Interviewer: The target is a periplasmic heavy metal sensor from an Acidobacteriota bacterium: MPAPRKGAPVLRPNRASQPADDFAGLKFTNDQKAEIDQIHQDMKSRMDAVAKDEKLTSEQRDAMLDGYRRMERNQVFKLLTPEQQREVRARIRAQRVAKQEAQKKLSPPR

The starting nanobody, numbered sequentially along its chain, is: QVQLVETGGGLVQPGGSLRLSCTASGFTFGIDDATWYRQAPGKQRELVAVIYGRRGRTNYTDSVRGRFTISRDNTKNMVYLQMNSLKPEDTAVYYCNVDDAISWGQGTQVTVSS

Folding the sequences together gives this model.
């Protein structure tokens, strides 16, 4: 289960603007589905604990949640076949190029 | 296509220090967000430290707060983890990850033993 970001959009330049479906359209084997479910369950447990941690500021909580979402994504990627990995890498590369081109058109290089 | 290489691990005694480095290659934007993780034998990988935002704000898990410091150097596309007052429970393989990097590096082994 994905852990939604809490509250209004954050100003942090992180994964919040990245498509949530890096794995969309991939056909998973039953073994992959089972392992992906375990990863999601573990990450949900960890993210729930962070969301409840009253010692963290809202910004700190969001940053820790993004760290767990990154871990979740990368653990799933590790389970993919080489062909599936090539597809996902190509999507990420295309997204990076499109983002770079959009930045050049809207503002000068920083 | 971002590639991550973690270095700086080793064997140290309790109370010692190590500085881990993470080199991110194939990355053209500088690092906005980075995270260190670790995985002890037989355990699930866990989050250790985060650095985020343009100001480089940081946070840590309770087990390392006050002992570890995450930092970055965007002129070199590097992320660091300074680890002080090391304890046997810090023994693990340490991994970094940055922004939209989709895979893991090999990690670097830290062993804290008397």
């Amino acid at each position: 289960m994905p852990a939604p970001r809490k509250g209004a959009p954050v100003l942090r330049p992180n994964r919040a603007s990245q498509p949530a479906d890096d794995f969309a359209g991939l056909k998973f084997t039953n073994d992959q589905k089972a392992e992906i479910d375990q990863i999601h369950q573990d990450m949900k447990s960890r993210m729930d604990a962070v969301a409840k941690d009253e010692k963290l500021t809202s910004e700190q909580r969001d940053a820790m949640l993004d760290g767990y979402r990154r871990m979740e994504r990368n653990q799933v990627f590790k389970l993919l076949t080489p062909e599936q990995q090539r597809e996902v890498r190509a999507r990420i590369r295309a997204q990076r190029v499109a983002k770079q081109e959009a930045q050049k058109k809207l503002s000068p290089p920083r | 296509q971002v590639q991550l290489v973690e270095t700086g691990g080793g064997l140290v005694q309790p109370g010692g220090s190590l500085r881990l480095s993470c080199t991110a290659s194939g990355f053209t934007f500088g690092i906005d967000d980075a995270t260190w993780y670790r995985q002890a034998p037989g355990k699930q990988r866990e989050l250790v430290a985060v650095i985020y935002g343009r100001r480089g704000r940081t946070n840590y898990t309770d087990s390392v707060r006050g002992r570890f410091t995450i930092s970055r150097d965007n002129t070199k596309n590097m992320v660091y983890l300074q680890m002080n007052s090391l304890k046997p429970e810090d023994t693990a393989v340490y991994y970094c990850n940055v922004d939209d990097a989709i895979s893991w590096g090999q990690g670097t082994q830290v062993t804290v033993s008397s």

Designer: All structures and outcomes here are computed predictions, not measurements.

Interviewer: Take Phe29 to Lys in CDR1, where the phenylalanine rests against target Arg96 and Gln100. Is this variant predicted to bind worse than the start?

Designer: No, better, and it becomes the working design. The lysine makes no lasting contact, and binder Asn97 loses its hydrogen bond to target Asn74, so the contacts don't explain the gain.

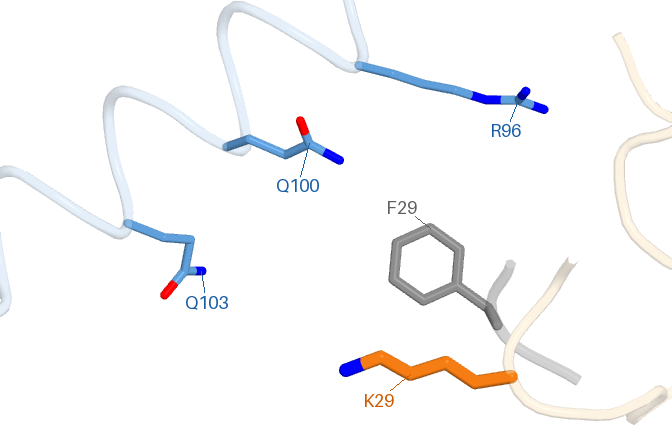
Phe29 to Lys near target Arg96 and Gln100, with the old side chain gray, the new one orange and target residues blue. Here and below, any dashes link polar atoms that lie close in one sampled model; only those that persist from model to model count as bonds in the text.

Interviewer: Ile102 in CDR3 sits against target Arg73, Phe77 and Ile92. What is the expected outcome of Ile102 to Phe?

Designer: Probably much weaker binding, so isoleucine stays. The ring also reaches target Asp22 and Val88, but binder Ala101 loses its backbone hydrogen bonds to target Arg73 and Asn74. The extra bulk may displace the loop.

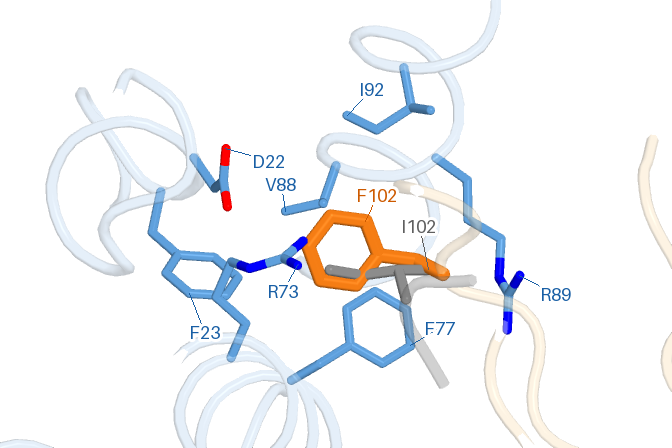
Ile102 to Phe among target Arg73, Phe77, Val88 and Ile92.

Interviewer: In CDR3, Asp99's backbone bonds to target Arg70, and Ser103 touches target Phe77. Would Asp99 to Glu with Ser103 to Arg be worth keeping?

Designer: Not especially; predicted binding barely changes, and neither is kept. The glutamate only grazes Arg70, while the arginine still meets Phe77 but brings positive charge near target Arg89.

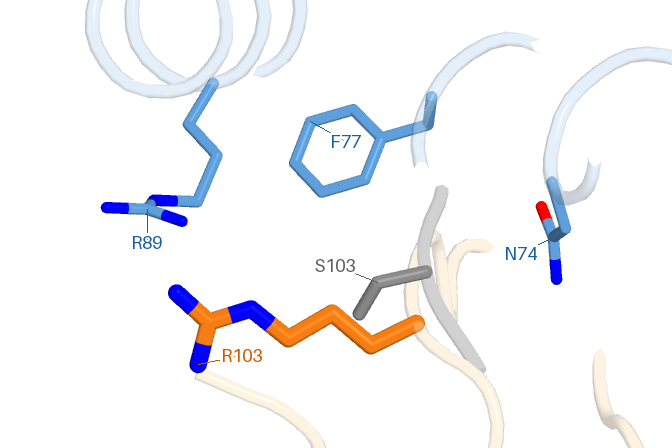
Ser103 to Arg beside target Phe77 and Arg89.

Interviewer: Asn59 in CDR2 lies against target Gln60 and Met64. Is Asn59 to Thr predicted to bind worse than the working design?

Designer: No, better, and it carries forward. Threonine has the same partners, and its compact, branched side chain may fit that helix face more snugly. Elsewhere, binder Asp33 gains a salt bridge to target Arg70, while binder Thr35 and Asn97 let go of it.

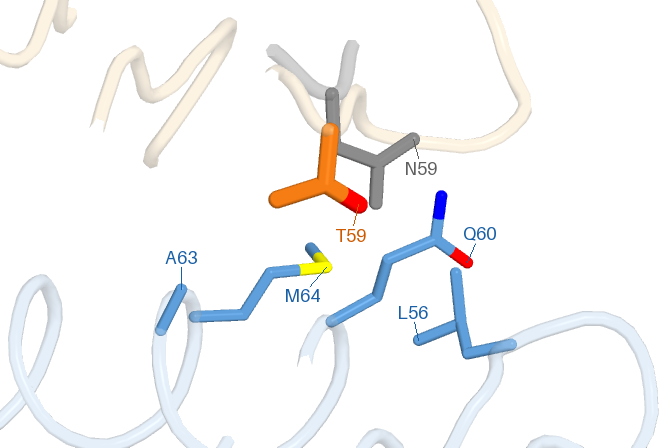
Asn59 to Thr against target Gln60 and Met64.

Interviewer: Arg57 in CDR2 forms a salt bridge with target Glu59, and Ala101 in CDR3 bonds through its backbone to target Arg73 and Asn74. What should we expect from Arg57 to Tyr with Ala101 to Ile?

Designer: Probably unchanged binding, so the working design stands. The tyrosine leans on target Glu59 and Gln60, and the isoleucine keeps the bond to Asn74. New packing may offset the lost salt bridge.

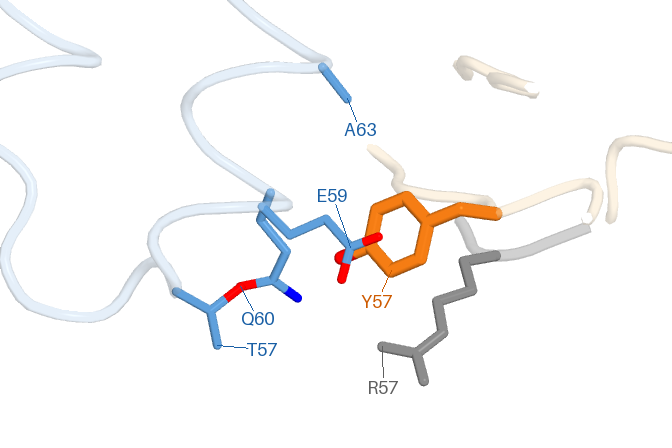
Arg57 to Tyr near target Glu59 and Gln60.

Interviewer: Asp100 in CDR3 brushes target Arg70 and Arg73, and Ser103 touches target Phe77. Are Asp100 to His and Ser103 to Tyr worth adopting together?

Designer: No, predicted binding falls sharply. The histidine's backbone bonds to Arg73 and the tyrosine bonds to target Arg89, but binder Ala101 and Trp104 lose hydrogen bonds. The loop seems to sit less well, and either edit could be responsible.

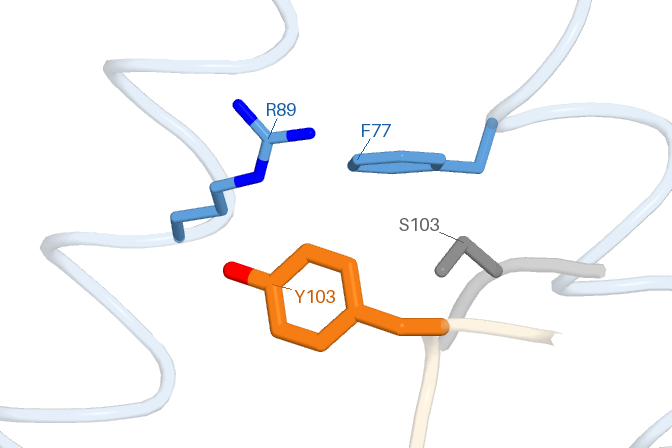
Ser103 to Tyr beside target Phe77 and Arg89.

Interviewer: Val50 in CDR2 only just reaches target Ala63 and Met64. Does Val50 to Phe weaken predicted binding?

Designer: Yes, so valine stays. The ring presses on both residues, but binder Thr59 loses target Met64, and binder Asp62 loses its salt bridge to target Lys55. Filling this space may push neighboring residues off the target.

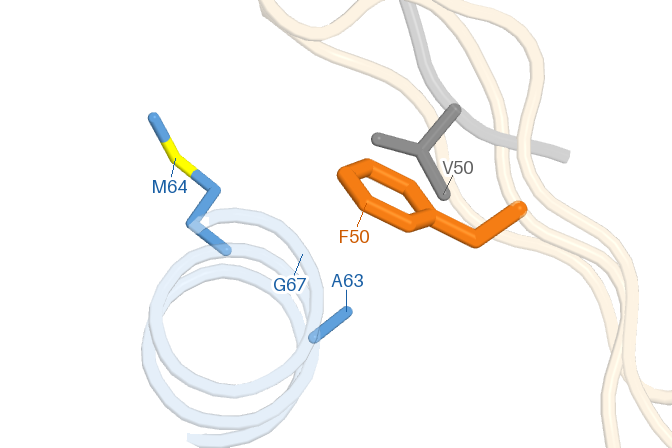
Val50 to Phe facing target Ala63, Met64 and Gly67.

Interviewer: Asp33 in CDR1 pairs with target Arg70, and Tyr52 in CDR2 covers target Glu59 and Ala63. What is expected of Asp33 to Glu with Tyr52 to Asn?

Designer: Probably similar binding, and neither carries forward. The glutamate keeps the salt bridge but approaches negatively charged target Asp66, while the asparagine hardly reaches Ala63. New contacts from binder Val50 and Asn97 may compensate.

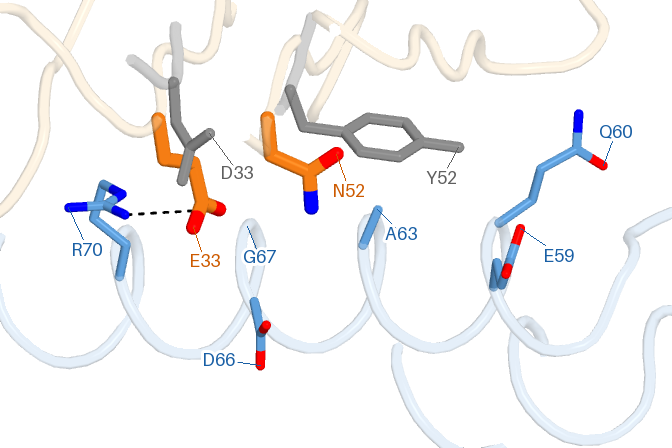
Asp33 to Glu and Tyr52 to Asn near target Glu59, Ala63, Asp66 and Arg70.

Interviewer: Ile102 nestles among target Arg73, Phe77 and Ile92, its backbone now bonded to target Asn74. Would Ile102 to Val be worth keeping?

Designer: Not especially; modelled binding holds level, and isoleucine stays. Valine loses the backbone bond but keeps the packing, and binder Asp100 gains a salt bridge to target Arg96. A smaller branched side chain seems sufficient.

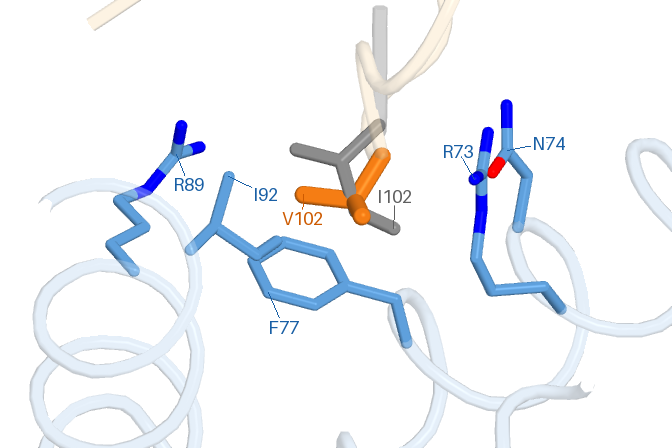
Ile102 to Val among target Arg73, Phe77 and Ile92.

Interviewer: Asp33 to Asn removes the charge that pairs with target Arg70. Is predicted binding worse?

Designer: No, it's comparable, and the working design is unchanged. Asparagine still lies against Arg70, which suggests the salt bridge contributes little.

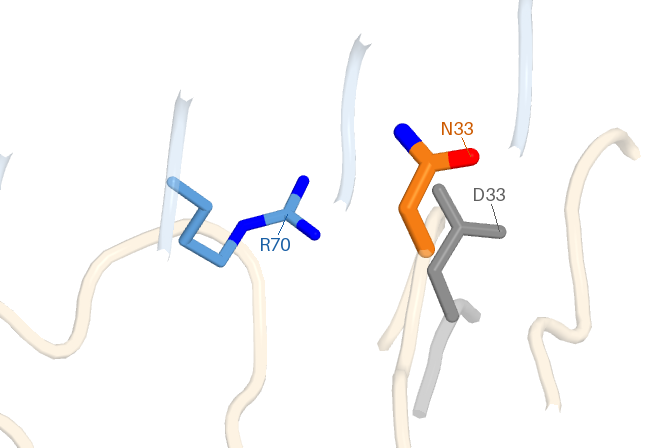
Asp33 to Asn beside target Arg70.

Interviewer: Thr59 rests on target Gln60 and Met64. What is the expected outcome of Thr59 to Met?

Designer: Probably diminished binding, so threonine stays. Methionine extends to target Leu56 as well, but binder Asp33 loses its salt bridge to target Arg70. The longer side chain may shift how the nanobody sits.

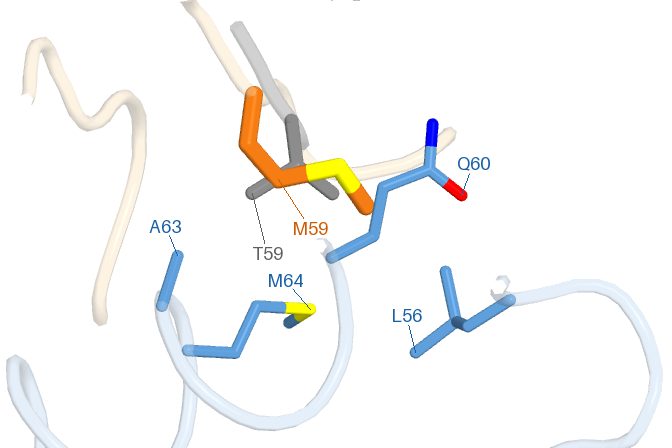
Thr59 to Met near target Leu56, Gln60 and Met64.

Interviewer: Ile102 still packs against target Arg73, Phe77 and Ile92. With Thr59 now in the binder, is Ile102 to Phe worth adopting?

Designer: No, predicted binding declines. The ring adds target Val88, but binder Ala101 again loses its bond to Arg73, and binder Ser103 leaves Phe77. The site appears too tight for a ring.

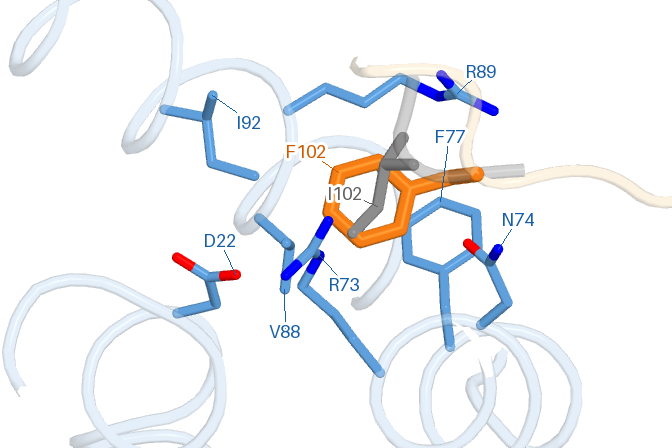
Ile102 to Phe near target Arg73, Phe77, Val88 and Ile92.

Interviewer: Asp99 grazes target Arg70, and Asp100 grazes target Arg70 and Arg73. Does Asp99 to Tyr with Asp100 to Tyr bind worse in the prediction?

Designer: Yes, far worse, so both are dropped. The nanobody shifts position, with the tyrosines toward target Ile92, and binder Ala101 and Asp62 lose their bonds to target Arg73 and Lys55. Swapping small acids for large rings probably suits this arginine-rich surface poorly.

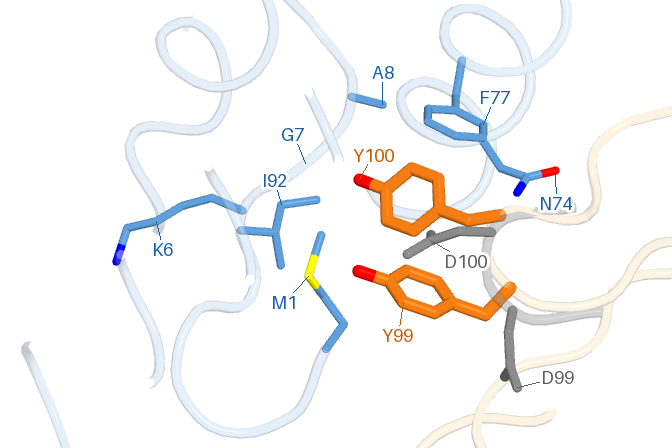
Asp99 to Tyr and Asp100 to Tyr near target Phe77 and Ile92, with the old binder laid onto the new pose.

Interviewer: Asp33 still pairs with target Arg70, and Ser103 touches target Phe77. What should we expect from Asp33 to Phe with Ser103 to Gly?

Designer: Probably improved binding, and both enter the working design. The ring lies across target Ala63, Asp66, Gly67 and Arg70, where the small alanine and glycine leave room. The binder's new glycine bonds through its backbone to target Asn74, and binder Asp100 and Ile102 engage target Arg96 and Arg89, respectively. Broader packing and a resettled CDR3 could each help; neither edit can be credited alone.

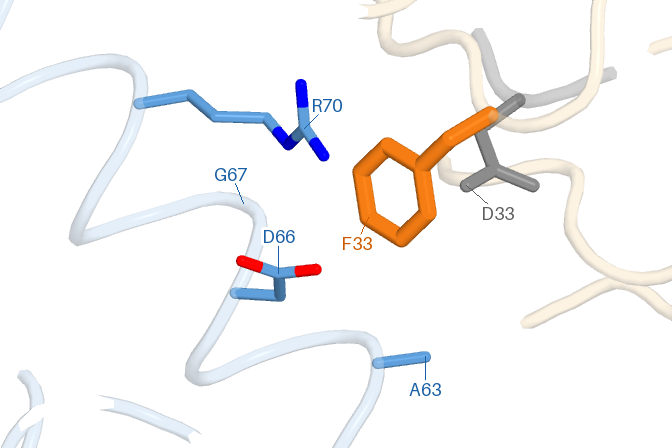
Asp33 to Phe over target Ala63, Asp66, Gly67 and Arg70.

Interviewer: Tyr52 covers target Glu59 and Ala63, and Thr59 meets target Gln60 and Met64. Would Tyr52 to Ile with Thr59 to Asn be worth keeping?

Designer: No, predicted binding drops steeply. The isoleucine reaches only Ala63, which binder Phe33 no longer touches, while the asparagine keeps threonine's partners. Thinner packing and undoing the earlier threonine gain may both contribute.

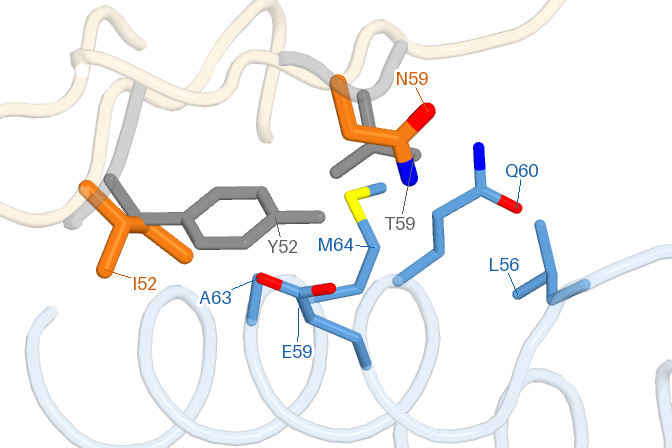
Tyr52 to Ile and Thr59 to Asn along target Glu59, Gln60, Ala63 and Met64.

Interviewer: Is Thr59 to Leu, at that same spot on target Gln60 and Met64, predicted to bind worse?

Designer: Yes, so threonine stays. Leucine touches the same residues, so the contacts offer no explanation, though it is bulkier than threonine, as methionine is.

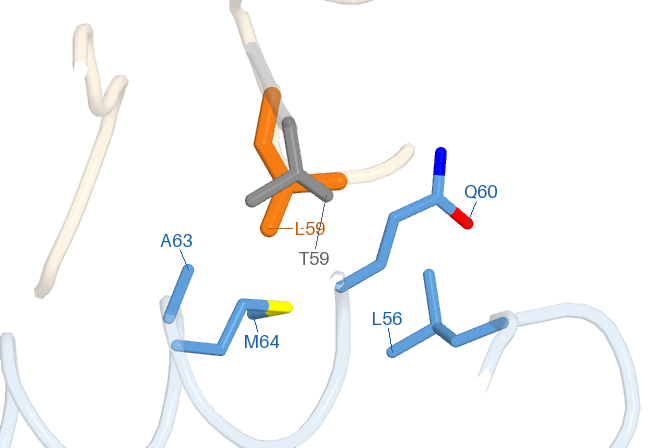
Thr59 to Leu against target Gln60 and Met64.

Interviewer: Tyr52 lies on target Glu59 and Ala63, while Asp100 now has a backbone bond to target Arg73 and a salt bridge to target Arg96. What is expected of Tyr52 to Phe with Asp100 to Glu?

Designer: Probably unchanged binding, and neither is kept. Phenylalanine preserves the packing, while glutamate only skims Arg96 and nearby residues. Neither the tyrosine hydroxyl nor that salt bridge looks essential.

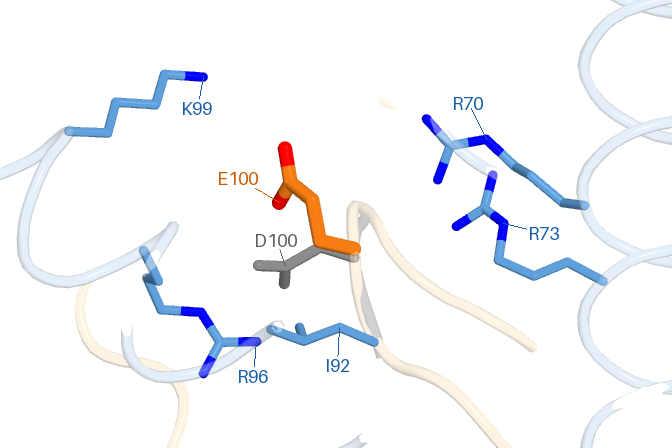
Asp100 to Glu near target Arg70, Ile92, Arg96 and Lys99.

Interviewer: Val50 grazes target Ala63, and Asp99's backbone bonds to target Arg70. Are Val50 to Tyr and Asp99 to Trp worth adopting together?

Designer: No, predicted binding is much weaker. The tyrosine bonds to target Asp66 and covers Gly67, while binder Phe33 loses those residues and Ala63. The tryptophan makes only glancing contact. The rings at binder positions 33 and 50 may compete for space, though the tryptophan could share the blame.

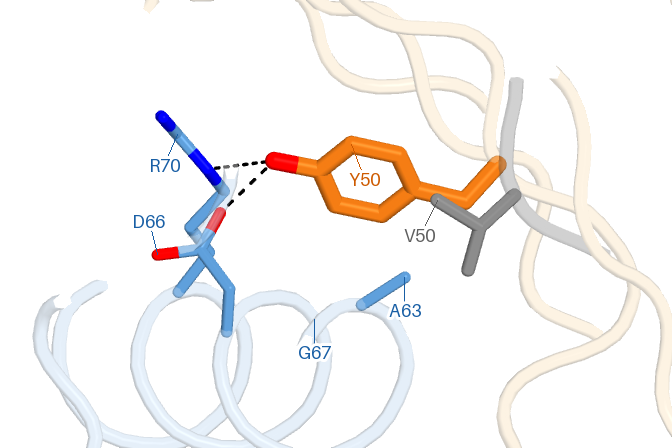
Val50 to Tyr near target Ala63, Asp66, Gly67 and Arg70.

Interviewer: Which design comes out best overall?

Designer: The one carrying Phe29 to Lys, Asp33 to Phe, Asn59 to Thr and Ser103 to Gly. It has a confidently modelled interface and is predicted to bind far better than the start: QVQLVETGGGLVQPGGSLRLSCTASGFTKGIDFATWYRQAPGKQRELVAVIYGRRGRTTYTDSVRGRFTISRDNTKNMVYLQMNSLKPEDTAVYYCNVDDAIGWGQGTQVTVSS

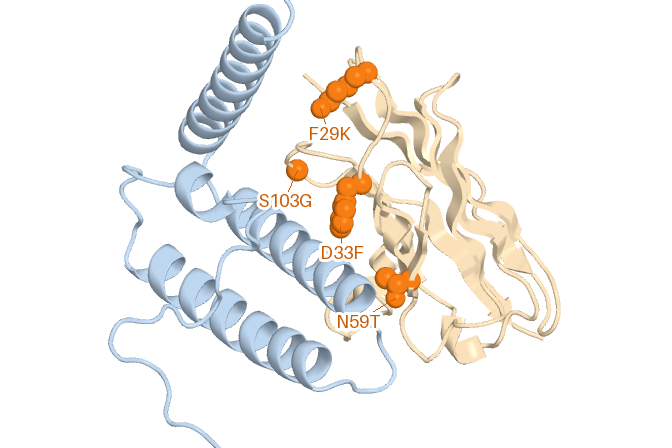
The final complex, with the target pale blue, the binder pale orange and side chains that differ from the start as orange spheres.

Interviewer: What does this target want from a binder?

Designer: The predictions favor close packing along the helix running from target Glu59 to Lys78. The nanobody's framework residues Tyr37, Leu47 and Trp104, never edited here, cover target Met64, Gly67, Tyr68 and Met71. Around them, the favored binder has a compact threonine at 59, a small valine at 50, and phenylalanine at 33 together with glycine at 103. Tyrosine or phenylalanine serves at 52, and lysine is preferred to phenylalanine at 29.

In CDR3, the predictions favor isoleucine or valine at 102, against target Phe77 and Ile92, with the loop's backbone close enough to bond to target Arg73 and Asn74. Salt bridges from binder positions 33, 57 and 100 appear replaceable.

Avoid rings at binder positions 50 and 102, and longer side chains at 59. Rings at 99 and 100 also fare badly, though they appear only in paired edits. A residue that adds contacts of its own often lowers predicted binding when its neighbors lose theirs.